# A minibinder for a bacterial UBP-type domain-containing protein

The target is a bacterial UBP-type domain-containing protein: MAIGCTHLDQVKDVRPSAQGCEDCLRTGDRWVHLRICMTCGHVGCCDSSPNRHATAHFHATTHPLVRSFEPGEDWWWCYADELAFEVPDAPKAPSHA

The starting binder: DEKAFRQTMVDIMMEAQRSIAEGERQGLSPKTIYTQAAGIIARLAGGANFSKRQRRLVKDFLREFRRLIEADDEKGAKRALIEVQKKIFL

Computed backbone of the complex, before any changes:
């Protein structure tokens, strides 16, 4: 229950915007790992990636929550509260193929 | 292997975060909460099959984290934990 994040009301029923970092796909750039925005479904690259599109998306939109978009990972990150957490009973994490 | 190290550290940090959340729910002091979190990280990392470089990285974090806890620097301890989590998760 006490998951620490105060922004779960901003979660929507989202679909992934792409099966890769959508911004990197447009420019032909590469990524390391992927995150999915839980407000709008934006799929962006992680901070170990050259472009860090997931963090850039937070700065552009203020959407506070991402899930890992990597197979087998269930964690969430809140940019606003700056913490990682799990959501009990959340739908199985979507992931790229 | 850096992929295995990252995944193990994700698992370790999720255990630490669960302990922090439970301590907050129980009304434990921040010092107690972070002391327990440091113990979890130390125990689980100590049992992990890490390289010497990876063990040094975890040891350096724990030394600084524990120093801040012992100095009653709650904001510093919280920031140190946030920064290591950013490196692991983001």
């Amino acid at each position: 229950m006490a998951i620490g994040c105060t922004h779960l009301d901003q979660v929507k029923d989202v679909r992934p915007s792409a099966q890769g970092c959508e911004d990197c796909l447009r420019t032909g750039d590469r990524w390391v790992h992927l995150r999915i925005c839980m407000t709008c479904g934006h799929v962006g690259c992680c901070d170990s990636s050259p472009n860090r599109h997931a963090t850039a998306h937070f700065h552009a939109t203020t959407h506070p929550l991402v899930r890992s978009f990597e197979p087998g990972e269930d964690w969430w990150w809140c940019y606003a509260d700056e913490l990682a957490f799990e959501v009990p009973d959340a739908p199985k994490a979507p992931s790229h193929a | 292997d850096e992929k295995a190290f990252r995944q193990t550290m994700v698992d370790i940090m999720m255990e630490a975060q669960r302990s922090i959340a439970e301590g907050e729910r129980q009304g434990l002091s921040p010092k107690t909460i972070y002391t327990q979190a440091a113990g979890i990280i130390a125990r689980l990392a100590g049992g992990a099959n890490f390289s010497k470089r990876q063990r040094r990285l975890v040891k350096d974090f724990l030394r600084e984290f524990r120093r801040l806890i012992e100095a009653d620097d709650e904001k510093g301890a919280k920031r140190a934990l946030i920064e290591v989590q950013k490196k692991i998760f983001l």

All structures, and all verdicts on whether a change strengthens, weakens or preserves binding, are computed rather than measured.

## Binder positions 82 and 14

Does changing isoleucine 82 to glutamate make a stronger binder than the starting design, our reference?

Prediction: No, far weaker. In helix 4, the binder's Ile82 rests against target Glu82. The variant cannot be placed reliably on the target, so repulsion between the carboxylates is only an inference.

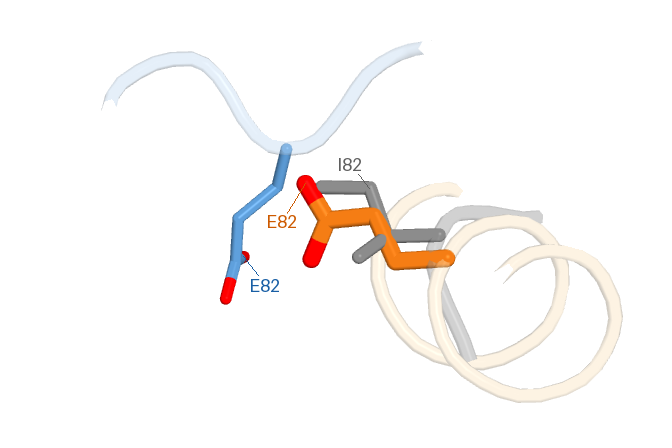
Isoleucine 82 to glutamate, with the old side chain gray, the new one orange and target Glu82 blue. Each close-up shows one of several predicted models, with close polar atoms joined by dashes; the description keeps to bonds found in a majority of the models.

Is methionine 14 to glutamine expected to increase affinity?

Prediction: No, it stays about the same. In helix 1, the binder's Met14 lies across target Ala84, Phe85 and Glu86. Glutamine keeps only Glu86 as the binder shifts, but hydrogen-bonds to its backbone, perhaps offsetting the lost packing.

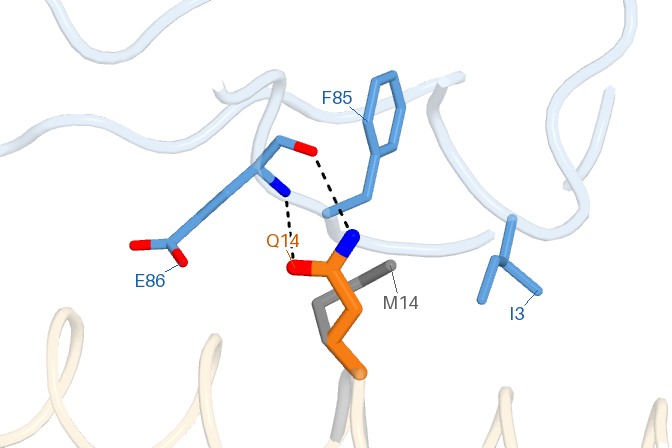
Methionine 14 to glutamine near target Ile3, Phe85 and Glu86, with the old binder overlaid on the new pose.

Is methionine 14 to histidine affinity-enhancing, affinity-reducing or neutral?

Prediction: Affinity-reducing. The binder shifts again, and histidine leaves target Ala84, Phe85 and Glu86 for Ile3. Its rigid ring may be less able than methionine or glutamine to stay against Glu86.

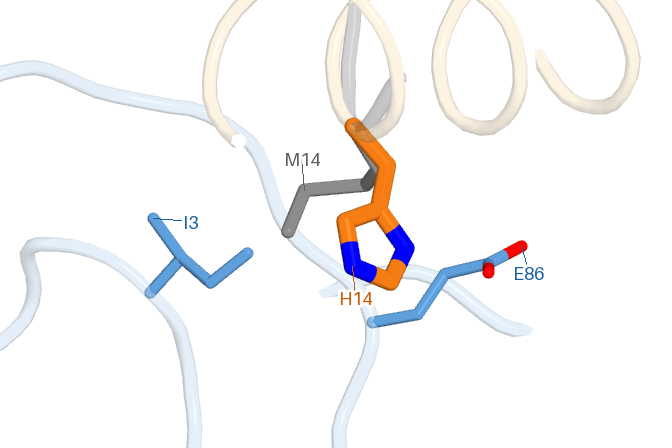
Methionine 14 to histidine near target Ile3 and Glu86, with the old binder overlaid on the new pose.

Does isoleucine 82 to valine leave affinity intact?

Prediction: Yes, essentially intact. Valine still touches target Glu82, suggesting that a smaller branched hydrocarbon suffices. The reference keeps isoleucine.

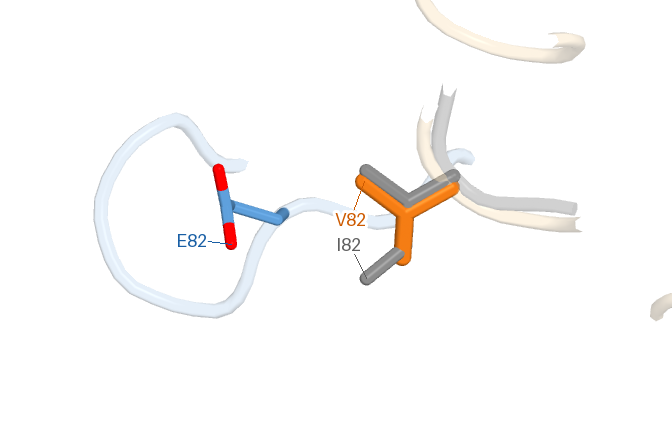
Isoleucine 82 to valine beside target Glu82.

Is the isoleucine 82 to histidine variant a stronger binder than the reference?

Prediction: No, weaker. Histidine touches target Glu82, bonds to its backbone and reaches Leu83. However, the binder's Arg79 loses its salt bridge to Glu82, and the binder's Glu83 brings a like charge close. These costs may outweigh the added contacts.

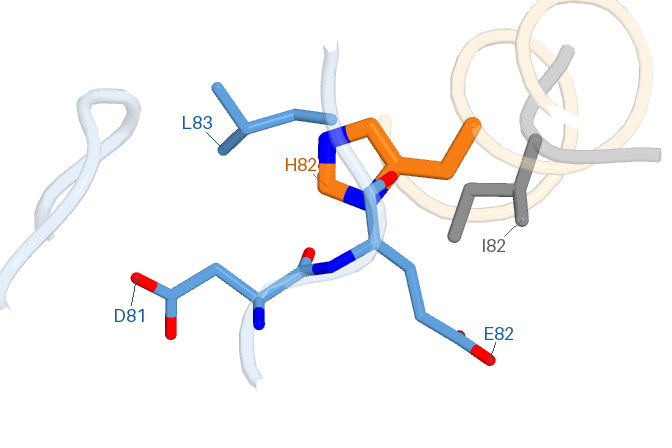
Isoleucine 82 to histidine beside target Asp81, Glu82 and Leu83.

## Helix 1 and the binder's tail

Are valine 10 to phenylalanine and leucine 90 to histidine together expected to increase affinity?

Prediction: No, a large decrease is expected. The binder's Val10 only grazes target Trp75, while its terminal Leu90 sits against target Asp47, Trp77 and Tyr79. The variant yields no trustworthy arrangement, and neither change can be blamed alone.

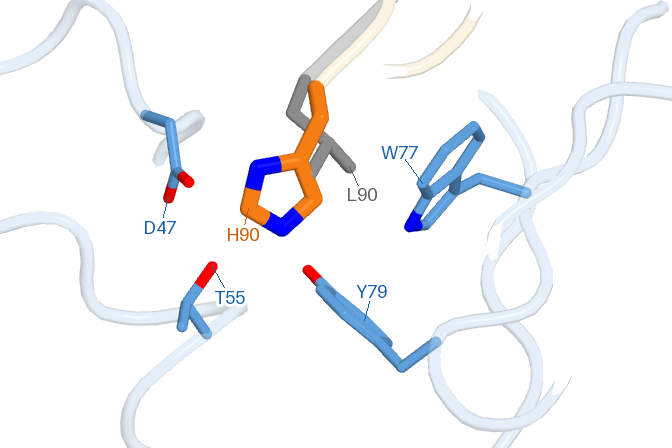
Leucine 90 to histidine among target Asp47, Thr55, Trp77 and Tyr79.

How would you classify aspartate 11 to lysine: affinity-enhancing, affinity-reducing or neutral?

Prediction: Affinity-enhancing. The binder's Asp11 has no steady partner, whereas lysine forms a salt bridge with target Glu86, which binder Arg18 gives up. Binder Lys3 also gains contacts with target Pro71 through Glu73. Reversing a negative charge near an acidic surface plausibly explains the gain. This variant becomes the reference.

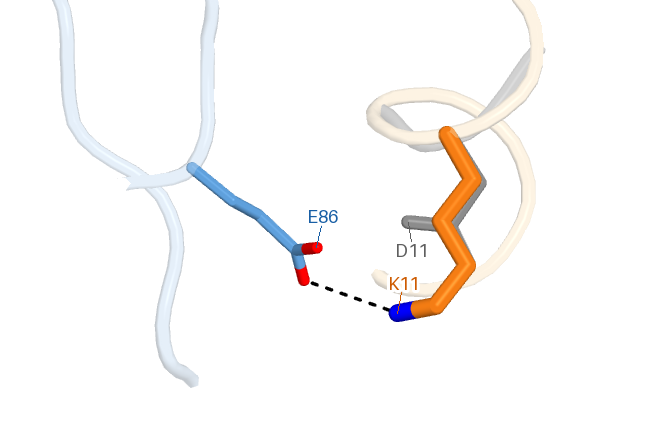
Aspartate 11 to lysine near target Glu86, with the old binder overlaid on the new pose.

Does glutamate 24 to lysine leave affinity intact?

Prediction: Yes, about the same. Neither side chain holds a lasting contact with the target, so added positive charge seems to need a partner to help. The reference keeps glutamate.

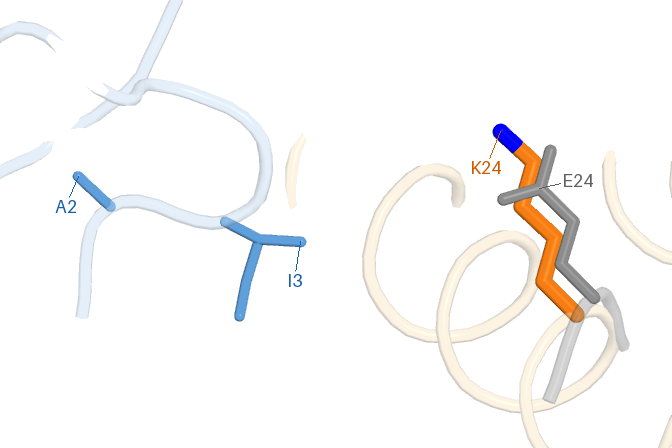
Glutamate 24 to lysine, shown with target Ala2 and Ile3.

Do glutamine 7 to arginine and phenylalanine 89 to leucine together make a stronger binder?

Prediction: No, weaker. The binder's Gln7 touches target Glu73 and hydrogen-bonds to Asp74; arginine bonds to the Gly72 backbone instead. At the end of helix 4, leucine keeps phenylalanine's contact with target Trp75 but loses Ala84. Either change could be responsible.

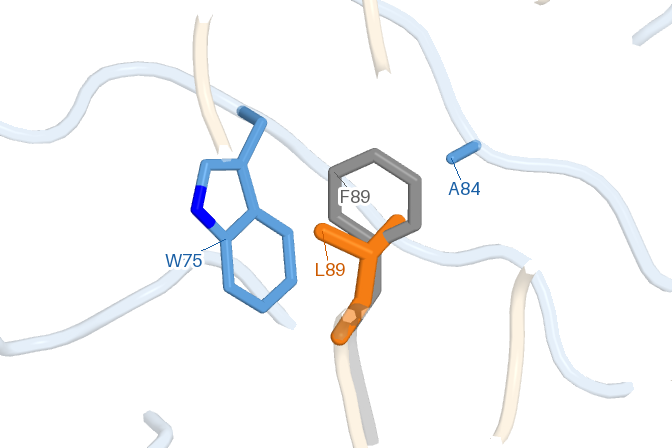
Phenylalanine 89 to leucine beside target Trp75 and Ala84.

Is phenylalanine 89 to methionine expected to increase affinity?

Prediction: No, a decrease is expected. Methionine preserves the packing against target Trp75 and Ala84 and the backbone's bond to target Arg35, though binder Lys86 loses its salt bridge to target Glu82. The local contacts do not explain the drop; a flat ring may simply fit better than a flexible chain.

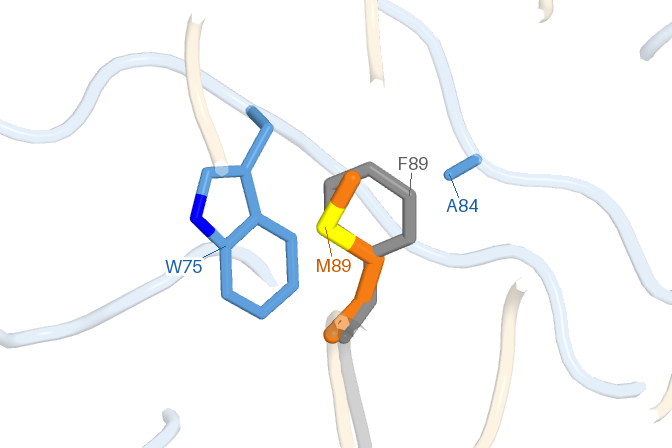
Phenylalanine 89 to methionine beside target Trp75 and Ala84.

Does valine 10 to serine enhance affinity, reduce it or make no difference?

Prediction: It reduces affinity greatly. In the current reference, binder Val10 nestles among target Trp75, Ala84, Phe85 and Glu86. Serine retains only Glu86, and its hydrogen bond there apparently cannot replace the nonpolar packing.

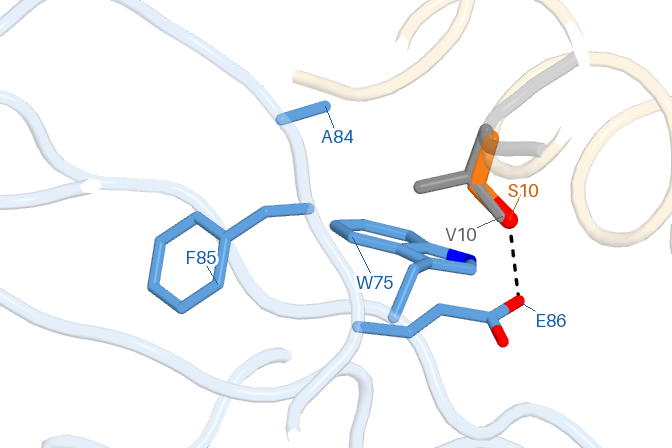
Valine 10 to serine among target Trp75, Ala84, Phe85 and Glu86.

## The target's acidic loop and strands

Does lysine 3 to histidine leave affinity where it is?

Prediction: No, affinity increases. The binder's Lys3 bonds to the backbone of target Pro71 and touches Gly72 and Glu73. Histidine lies against Glu70 and Glu73, hydrogen-bonding to the latter, while binder Arg6 gains a bond to target His33. Fit may matter more than charge here. The new reference carries His3 and Lys11.

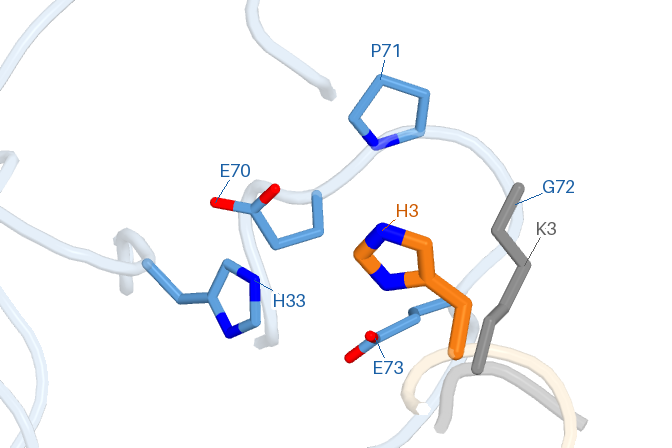
Lysine 3 to histidine near target His33 and Glu70 through Glu73.

Is a variant combining histidine 3 to aspartate with leucine 90 to valine a stronger binder?

Prediction: No, weaker. Aspartate abandons target Glu70 and Glu73 for a bond to His33, while valine keeps leucine's partners. Repulsion from the acidic loop is a reasonable guess, but the effects of the changes cannot be separated.

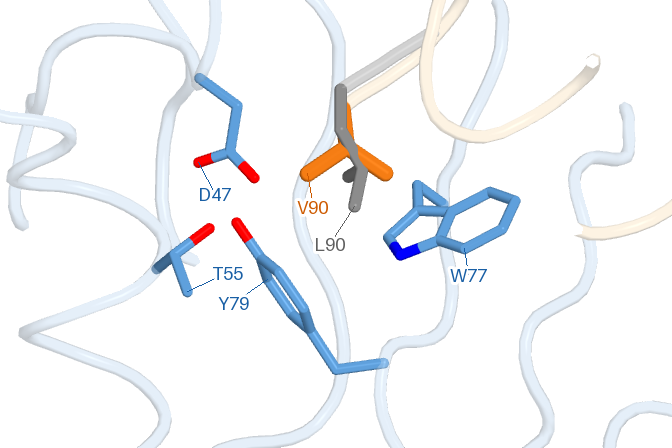
Leucine 90 to valine among target Asp47, Thr55, Trp77 and Tyr79.

Should we expect higher affinity from glutamine 17 to serine plus isoleucine 82 to methionine?

Prediction: No, much lower. The binder's Gln17 leans on target Leu83, whereas serine merely brushes Ala84 and Phe85. Methionine still meets target Glu82, but the binder shifts and its His3 loses the acidic loop. Either change, or both, may drive this.

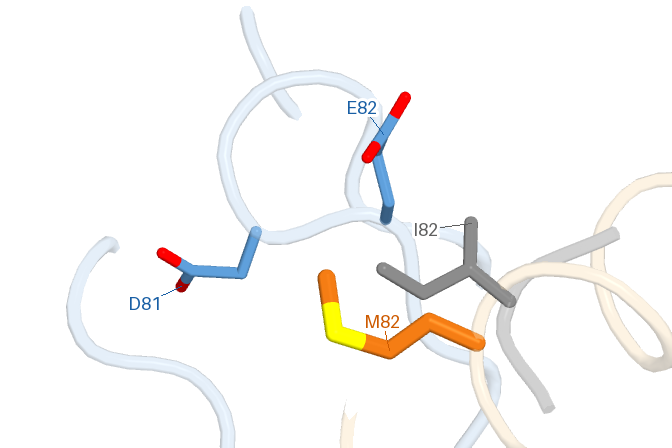
Isoleucine 82 to methionine beside target Asp81 and Glu82.

Is glutamine 85 to serine affinity-enhancing, affinity-reducing or neutral?

Prediction: Affinity-reducing. The binder's Gln85, in helix 4, touches target Trp77 and bonds to the Ala84 backbone. Serine keeps Trp77 but loses the bond, presumably for lack of reach. Binder His3 also lets go of target Glu70 and Glu73.

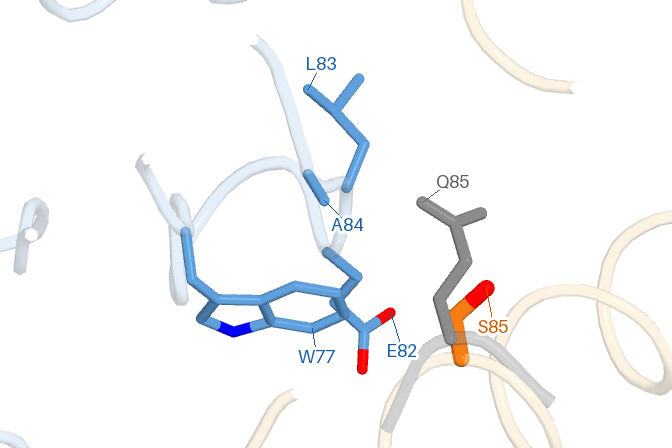
Glutamine 85 to serine among target Trp77, Glu82, Leu83 and Ala84.

Do glutamine 7 to methionine and glutamine 17 to arginine together leave affinity unchanged?

Prediction: No, affinity rises. Methionine gives up glutamine's hydrogen bonds but stays against target Glu73 and Asp74. Arginine keeps target Leu83, reaches Met1 and Ile3, and bonds to the backbones of Ala2, Ile3 and Ala84. Its length and hydrogen-bond donors seem well suited to exposed backbone, although the credit belongs to the pair. Both changes enter the reference.

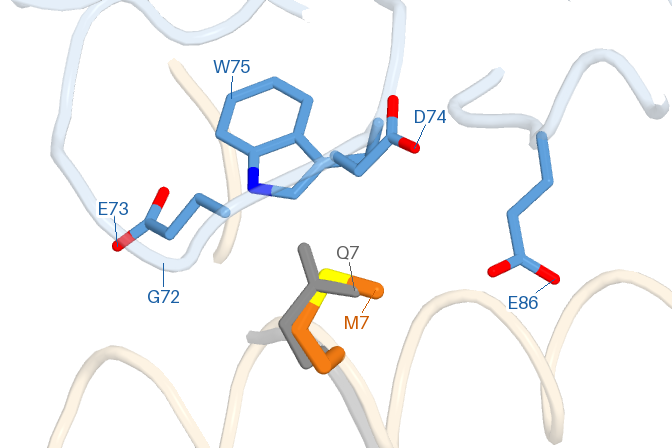
Glutamine 7 to methionine near target Gly72 through Trp75 and Glu86.

## Around target Trp75 and Trp77

Does phenylalanine 89 to valine give a stronger binder than this reference?

Prediction: No, weaker. Valine retains target Arg35, Trp75 and Ala84 and even touches Trp77, while binder Gln85 loses that tryptophan. As with methionine, having the same neighbours may not make up for an aromatic ring's broad surface.

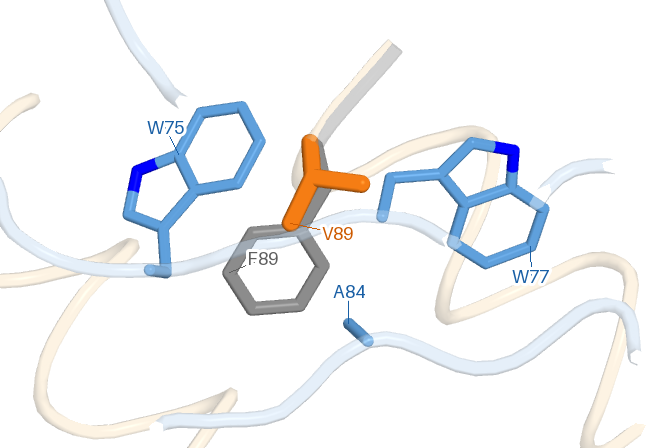
Phenylalanine 89 to valine among target Trp75, Trp77 and Ala84.

Is leucine 90 to asparagine expected to increase affinity?

Prediction: No, little difference is expected. Both residues touch target Asp47 and Trp77 and form a backbone-to-backbone bond with Asp47. Asparagine loses target Tyr79 but hydrogen-bonds to Trp77, possibly an even trade. The reference keeps leucine.

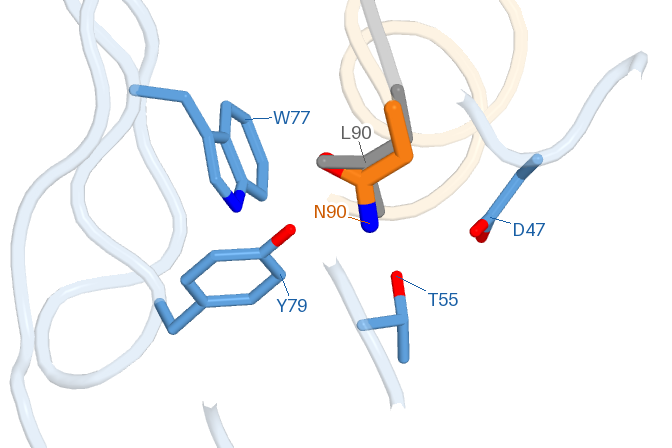
Leucine 90 to asparagine among target Asp47, Thr55, Trp77 and Tyr79.

## What the target wants

The best design combines lysine 3 to histidine, glutamine 7 to methionine, aspartate 11 to lysine and glutamine 17 to arginine, and is predicted to bind far better than the start.

Its sequence: DEHAFRMTMVKIMMEARRSIAEGERQGLSPKTIYTQAAGIIARLAGGANFSKRQRRLVKDFLREFRRLIEADDEKGAKRALIEVQKKIFL

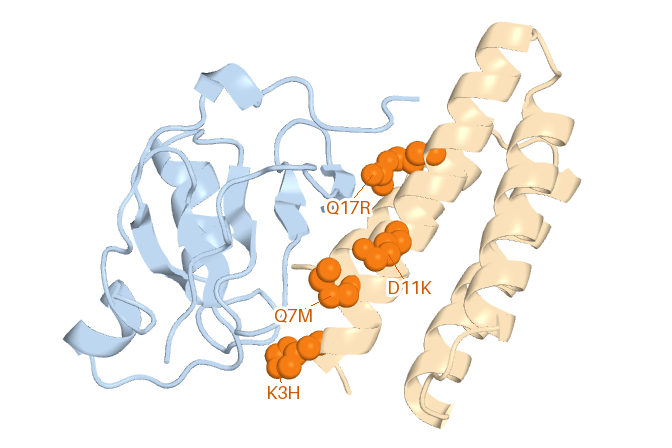
The final complex, with the target pale blue, the binder pale orange and side chains that differ from the start as orange spheres.

Binder helices 1 and 4 carry most of the interface. The predictions favor a nonpolar centre, with valine at 10 and phenylalanine at 89 against target Trp75 and Ala84. Around it, they favor histidine at 3 on the acidic loop, lysine at 11 opposite target Glu86, glutamine at 85 reaching the target's backbone, and methionine at 7 paired with arginine at 17. Position 82 accepts isoleucine or valine, 14 methionine or glutamine, and 90 leucine or asparagine.

The predictions argue against glutamate at binder position 82, histidine at 14 or 82, serine at 10 or 85, and trading the ring at 89 for methionine or valine.